Designing a minibinder for a DUF4327 protein

A tryptophan, with its broad indole ring, was the most distinctive residue of the binding site on the target, a DUF4327 domain-containing protein from Cyanophyceae. It shared a helix with a lysine and two consecutive leucines.

Target sequence: MSQQVIHPMVKLQHHVRSLVESNILKPSDSIWKIALLYGNEWHYWKQELLEFGFTMQDPVSELLAVEAWDEE

Starting minibinder, 92 residues: SSFYELAVKRIFDFIDSASNEDLKLLKEAAEAALSGDIKRAKRILEEVKDDEDLWIYIAGLVMMYEKLSPKEARRKLSKILKRVEEQLKANQ

This is the structural model for those sequences.
Amino acid sequence: MSQQVIHPMVKLQHHVRSLVESNILKPSDSIWKIALLYGNEWHYWKQELLEFGFTMQDPVSELLAVEAWDEE
Amino acid sequence: SSFYELAVKRIFDFIDSASNEDLKLLKEAAEAALSGDIKRAKRILEEVKDDEDLWIYIAGLVMMYEKLSPKEARRKLSKILKRVEEQLKANQ
């Protein structure tokens, strides 16, 4: 099975997209608002986002716009 | 909104397992926000910035005060304060 095609951040992206589609989050919300919903798992996701180049003040819409998480 | 309802639920989950020291800081931040003394709540945020979990939840209280209507903010902040006080009493 090709695990390289399913980057872990795709799971976060899918969950956040669902929250936006359900009107729980707005695309203009800052990424740090997600922390309130993730609890203990936030440390992992925050570190991954920072390594990819996000700031916590970036809007959720920018997270959702990422098409490829692999850095080639 | 649904976001703030979920946020309150996460804060309650935190309260269930938080240390008494964290609960006292959360209580003080909730009291400050309810009284409109948001500068005091933000000073507590700066004091706890190295404790990311506590920081996030106190930031959530500040955001409720700043973004919700006064009626919604009072309702949610009062629920959180009551829950914190109940937990502190139970821990005695």

All structures and binding effects here were model predictions, and experiments might show something different. The binder met the target through its first and fourth helices. Each variant was made from, and compared with, the best design so far, called the baseline.

The first variant had arginine in place of Tyr57, a fourth-helix residue that lay against target Leu36. This replacement was predicted to enhance affinity, and it became the baseline. Arg57 hydrogen-bonded to the backbone of target Tyr38, suggesting that a long, flexible side chain with a polar tip suited the place where the target's helix ended.

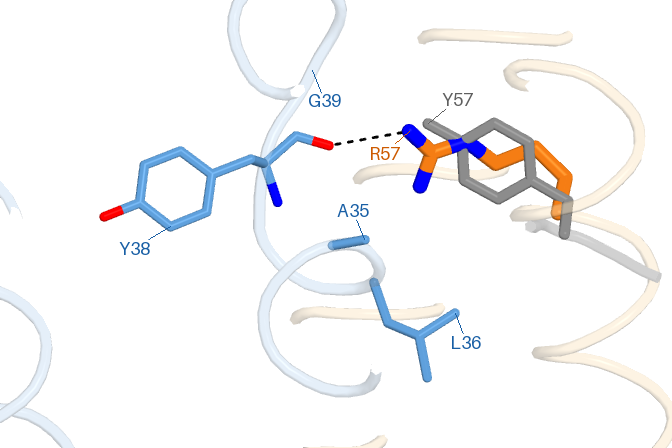
Arginine (orange) in place of binder Tyr57 (gray), with target Ala35, Leu36, Tyr38 and Gly39 in blue. Throughout, dashed lines are the polar contacts of just the one model drawn; the description keeps to bonds found in a majority of the models.

Next came glutamate in place of Asp13 and methionine in place of Ala59, on the first and fourth helices. Neither old residue had a steady target contact in this baseline. Predicted binding moved in no clear direction, and the baseline stood. Glu13 made no lasting contact and Met59 only grazed target Leu36, so the added length apparently contributed little.

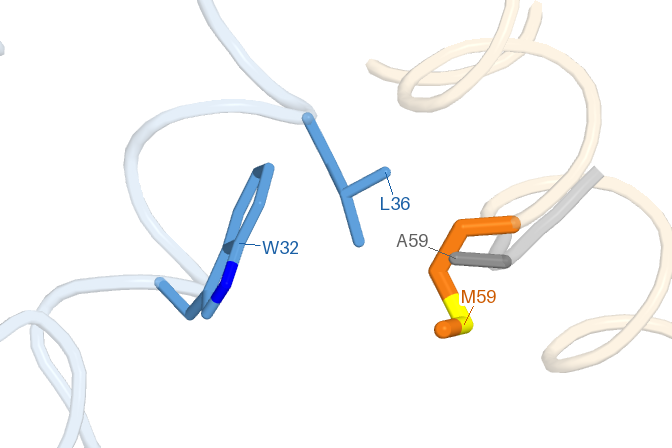
Methionine in place of binder Ala59, with target Trp32 and Leu36.

Arginine in place of Tyr65 changed a fourth-helix position that did not engage the target. Modelled binding was preserved, and the replacement was not kept. The arginine found no partner on the target either, which probably explained the indifference to its charge.

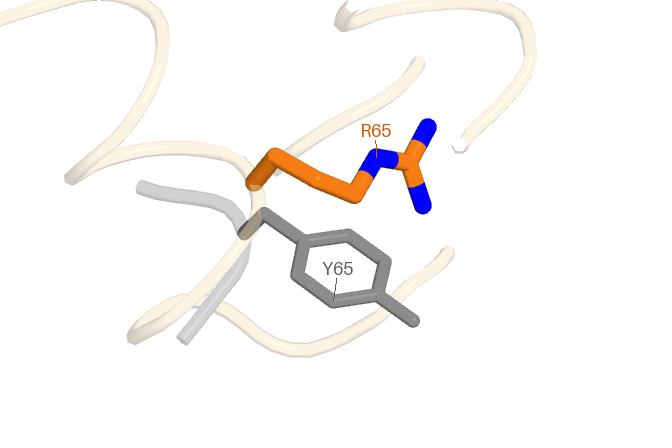
Arginine in place of binder Tyr65, with no target residue close enough to draw.

Another fourth-helix variant combined aspartate in place of Met63 with isoleucine in place of Met64. Met63 had rested on target Lys33 and Leu36, while Met64 had no steady contact. The computed effect on binding was highly favorable, and both replacements joined Arg57 in the baseline.

Asp63 packed against target Trp32 and formed a salt bridge with target Lys33, whereas Ile64 stayed out of the interface. Charge pairing was the likeliest reason for the gain, although neither replacement was tested alone. Elsewhere, binder Leu6 gained contact with target Leu37, and binder Ala7 and Arg10 with target Leu36. Binder Arg57 lost its backbone hydrogen bond and now lay on that same Leu36.

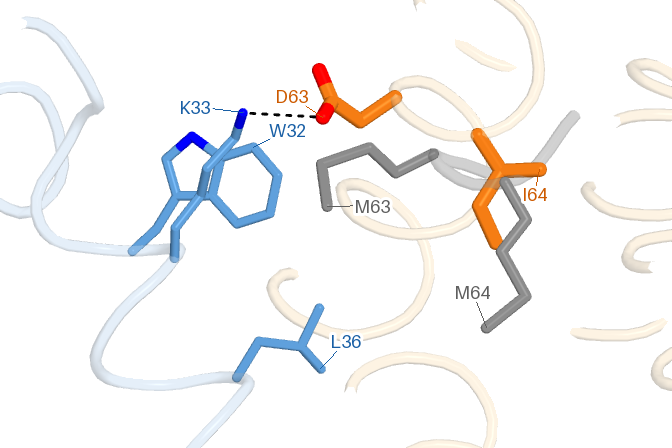
Aspartate and isoleucine in place of binder Met63 and Met64, with target Trp32, Lys33 and Leu36.

Alanine in place of Arg57 was paired with serine in place of Ala59, residues that touched target Leu36 and Trp32, respectively. The pair was predicted to make the binder less potent and was dropped. Ser59 still met the tryptophan, but Ala57 no longer reached the target, making the shortened side chain the more likely cause.

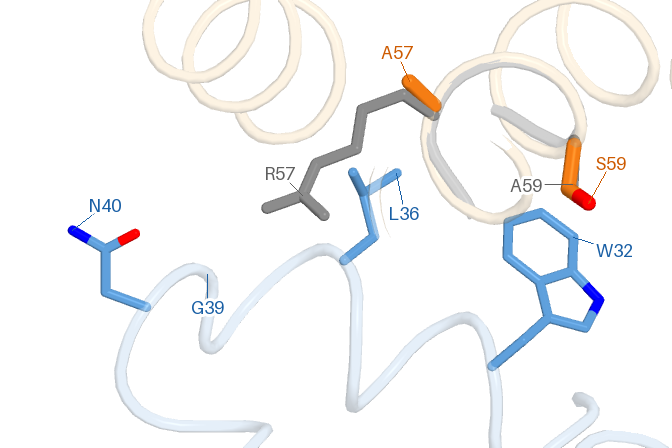
Alanine and serine in place of binder Arg57 and Ala59, with target Trp32, Leu36, Gly39 and Asn40.

Tyrosine in place of first-helix Ile11 came with serine in place of fourth-helix Gly60. Both old residues had brushed target Leu36, and the glycine also skimmed target Trp32. With these changes, recognition was expected to deteriorate sharply. Tyr11 remained marginal, while Ser60 pressed on the tryptophan. A side chain at position 60 may have hindered the helix's close approach, though the tyrosine could also have contributed.

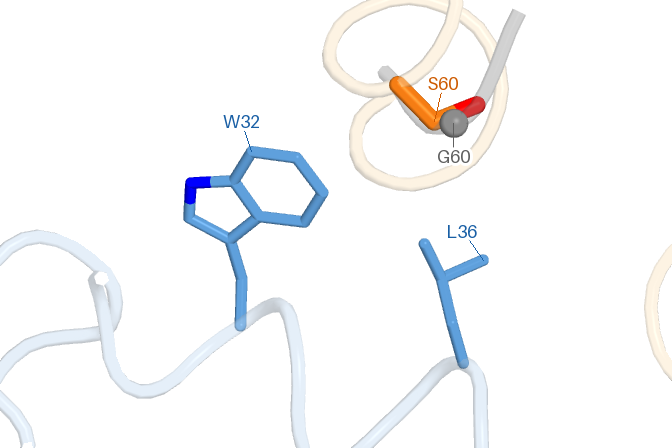
Serine in place of binder Gly60, with target Trp32 and Leu36.

Serine in place of Glu52, the fourth helix's salt-bridge partner for target Lys46, was combined with tryptophan in place of Gly60, beside target Trp32 and Leu36. This was predicted to reduce affinity greatly. The binder could not be placed reliably, so its contacts were unknown. Crowding at position 60 and loss of the charge pair were both plausible causes.

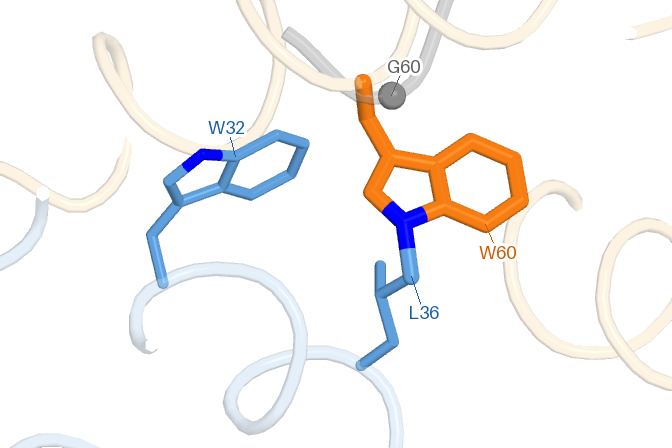
Tryptophan in place of binder Gly60, with target Trp32 and Leu36.

Alanine in place of Ser35 altered the binder's second helix at a position without steady target contact. Computed binding went neither up nor down appreciably, and the serine stayed. The alanine likewise made no contact, as suited a position outside the interface.

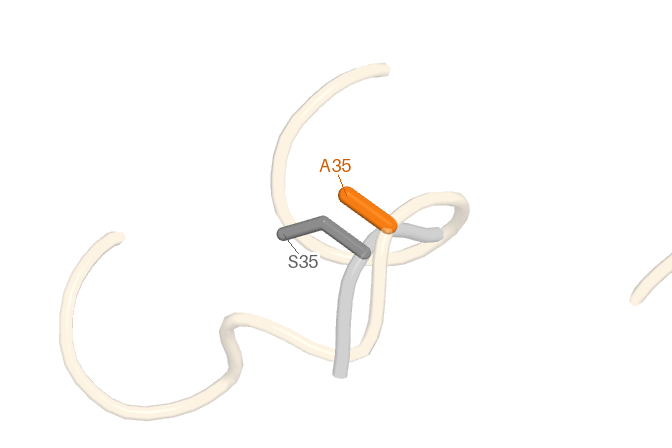
Alanine in place of binder Ser35, with no target residue within drawing range.

Methionine in place of Phe3 changed a first-helix residue nestled among target Ile24, Leu25, Lys33 and Leu37. Modelled binding was greatly diminished. Met3 kept the isoleucine and lysine but lost both leucines, and binder Ala7 and Arg10 came off target Leu36. A slender, flexible chain apparently could not fill the space as the ring had.

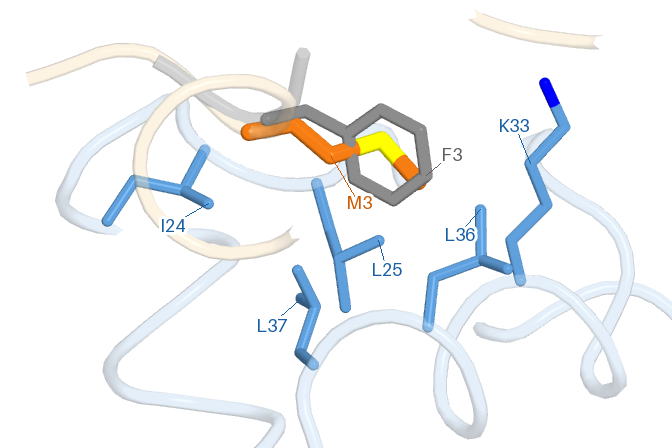
Methionine in place of binder Phe3, with target Ile24, Leu25, Lys33, Leu36 and Leu37.

Glutamine in place of Ala59, which lay against target Trp32, was evaluated next. The prediction was neutral, and the baseline was retained. Gln59 kept the contact, suggesting room for a longer, polar side chain. Binder Lys67 also no longer sat near the like charge of target Lys33, though this brought no evident benefit.

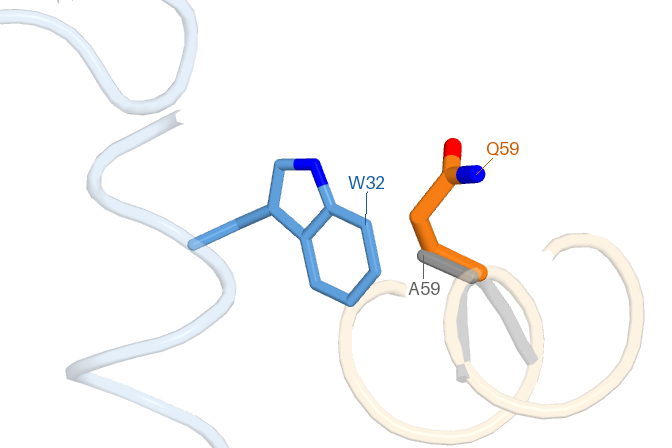
Glutamine in place of binder Ala59, with target Trp32.

Valine in place of Ile44 accompanied threonine in place of Ile56. Third-helix Ile44 had no steady contact, but fourth-helix Ile56 packed against target Ala35, Leu36 and Met56. The variant was expected to bind less strongly. Val44 stayed clear of the target, and Thr56 lost the methionine contact. A smaller, more polar residue probably suited this hydrophobic patch less well, although its effect was not isolated.

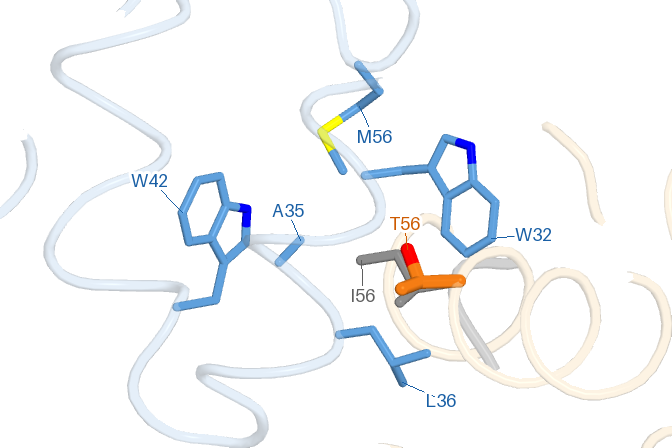
Threonine in place of binder Ile56, with target Trp32, Ala35, Leu36, Trp42 and Met56.

Glutamate in place of first-helix Tyr4, which had lightly touched target Lys33, came with lysine in place of Ile56, on that same hydrophobic patch. Recognition was predicted to deteriorate severely. No dependable bound arrangement emerged. Burying a lysine's charge among nonpolar groups would be costly, but there were no contacts to confirm this or to exclude a role for Glu4.

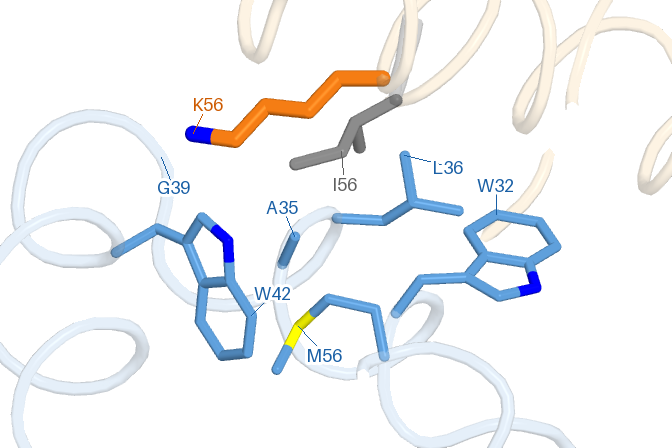
Lysine in place of binder Ile56, with target residues including Ala35, Leu36, Trp42 and Met56.

Tyrosine in place of Glu52 and methionine in place of Gly60 revisited the salt bridge to target Lys46 and the glancing contacts with target Trp32 and Leu36. Together they were predicted to lower affinity by a large margin. Tyr52 exchanged the salt bridge for a hydrogen bond, and Met60 packed on the tryptophan and leucine, but binder Ala7, Arg10 and Ile56 each lost some packing. Added bulk may have made local contacts at the expense of the wider fit.

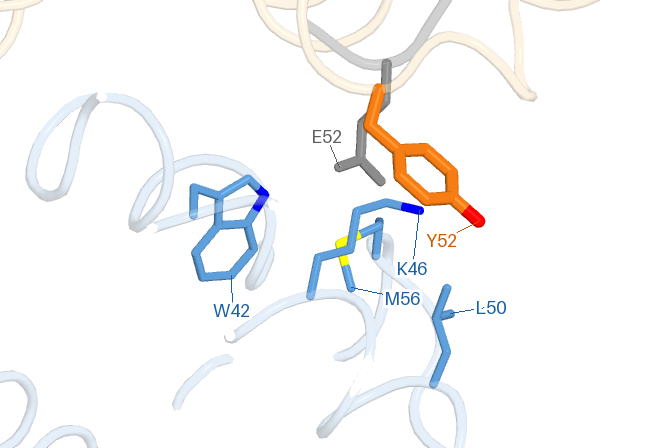
Tyrosine in place of binder Glu52, with target Trp42, Lys46, Leu50 and Met56.

Isoleucine in place of Phe3 put a branched side chain where the ring had met target Ile24, Leu25, Lys33 and Leu37. Computed binding was much diminished. Ile3 kept the hydrophobic partners but missed the lysine, and binder Ala7 and Arg10 again left target Leu36. As with methionine, hydrophobicity alone seemed insufficient without the ring's size and shape.

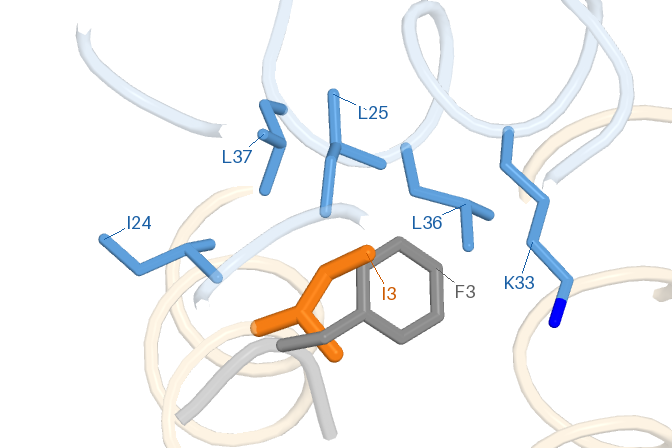
Isoleucine in place of binder Phe3, with target Ile24, Leu25, Lys33, Leu36 and Leu37.

Lysine in place of Arg57 exchanged one basic residue for another over target Leu36. The predicted effect was neutral, and arginine remained. Lys57 kept the packing, suggesting that either long, positively charged side chain could serve and that arginine's guanidinium group was dispensable.

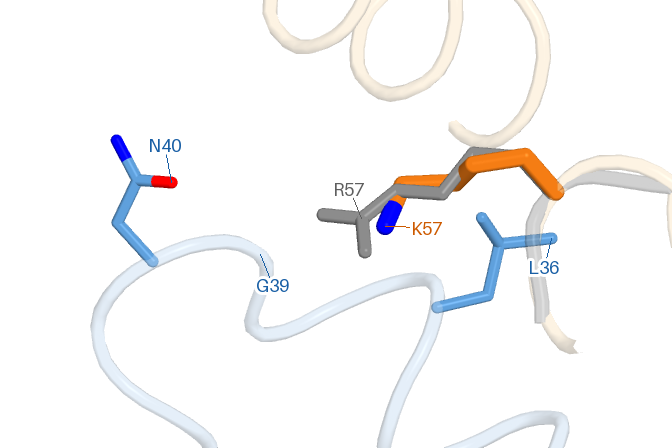
Lysine in place of binder Arg57, with target Leu36, Gly39 and Asn40.

Histidine in place of Trp55 changed a fourth-helix residue that leaned on target Trp32. It was predicted to render the binder less potent. His55 had no steady contact, and binder Leu6, Ala7 and Arg10 lost packing on the target's leucine pair. The smaller, more polar ring probably could not reproduce the contact between the tryptophans.

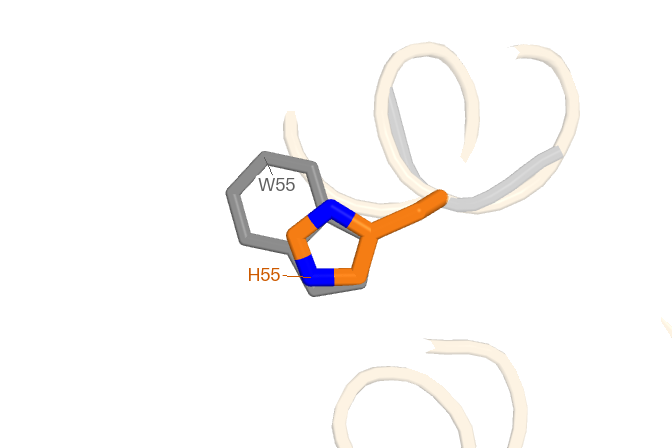
Histidine in place of binder Trp55, with the old binder laid onto the new pose and no target residue near enough to draw.

Histidine in place of first-helix Leu6 was combined with glutamine in place of Asp63. The leucine had touched target Leu37, and the aspartate target Trp32 and Lys33. With both replacements, recognition was expected to deteriorate steeply. His6 made only glancing contacts, while Gln63 lay on target Trp32 and Leu36 without a salt bridge. Lost charge pairing, poorer hydrophobic packing or both could have been responsible.

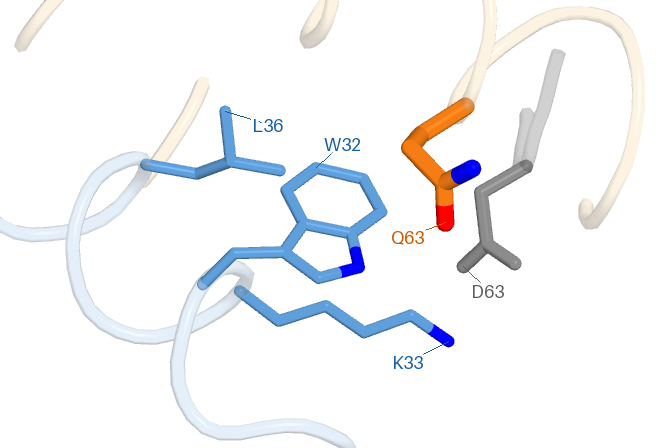
Glutamine in place of binder Asp63, with target Trp32, Lys33 and Leu36.

Leucine in place of Ile56 moved the branch point of the side chain resting on target Ala35, Leu36 and Met56. This was predicted to reduce affinity greatly. Leu56 kept target Ala35 and reached target Trp42 but lost the other partners, and binder Leu6, Ala7 and Arg10 lost packing on the leucine pair. Because the two residues are isomers, shape was the likely cause.

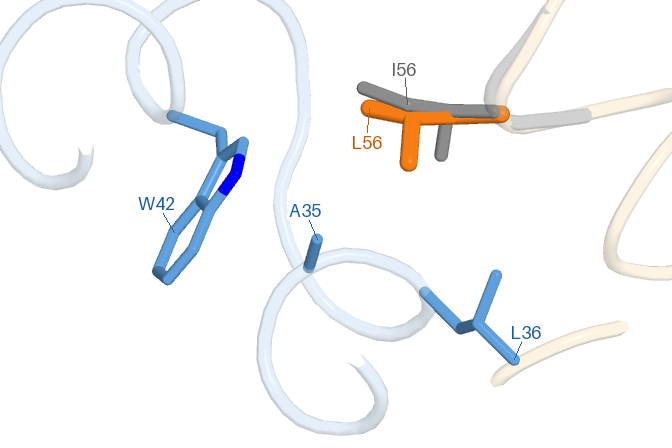
Leucine in place of binder Ile56, with the old binder laid onto the new pose and target Ala35, Leu36 and Trp42 drawn.

The best design carried arginine in place of Tyr57, aspartate in place of Met63 and isoleucine in place of Met64. It was predicted to bind far better than the start, with a confidently modelled interface.

Final sequence: SSFYELAVKRIFDFIDSASNEDLKLLKEAAEAALSGDIKRAKRILEEVKDDEDLWIRIAGLVDIYEKLSPKEARRKLSKILKRVEEQLKANQ

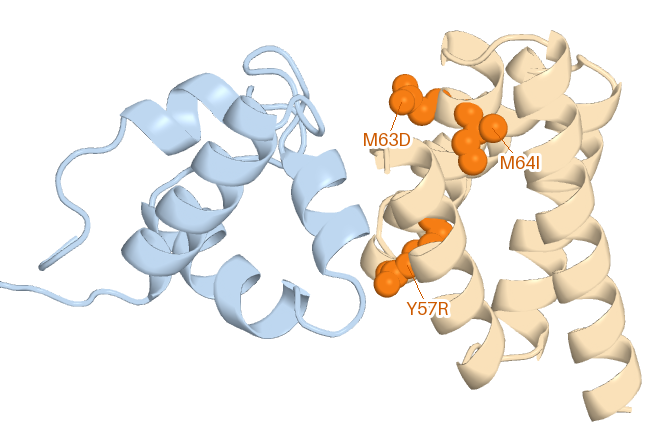
The final complex, with the target pale blue, the binder pale orange and side chains that differ from the start as orange spheres.

Overall, the predictions favored closely fitted hydrophobic packing bordered by charged residues. On the binder's first helix, this meant phenylalanine at position 3, with Leu6, Ala7 and Arg10 covering target Leu36 and Leu37. On the fourth, it meant tryptophan at 55 against target Trp32, isoleucine at 56 on the hydrophobic patch, and arginine or lysine at 57. Aspartate at 63 and glutamate at 52, opposite target Lys33 and Lys46, also appeared favored, as did glycine at 60, although that evidence came only from paired replacements.

Binder positions 13, 35 and 65 tolerated the changes tried, and 59 accepted glutamine or methionine without benefit. The predictions argued against trading the ring at 3 for an aliphatic chain, shrinking 55 or reshaping 56, and, less directly, against making 56 polar, shortening 57, adding a side chain at 60 or removing either salt bridge.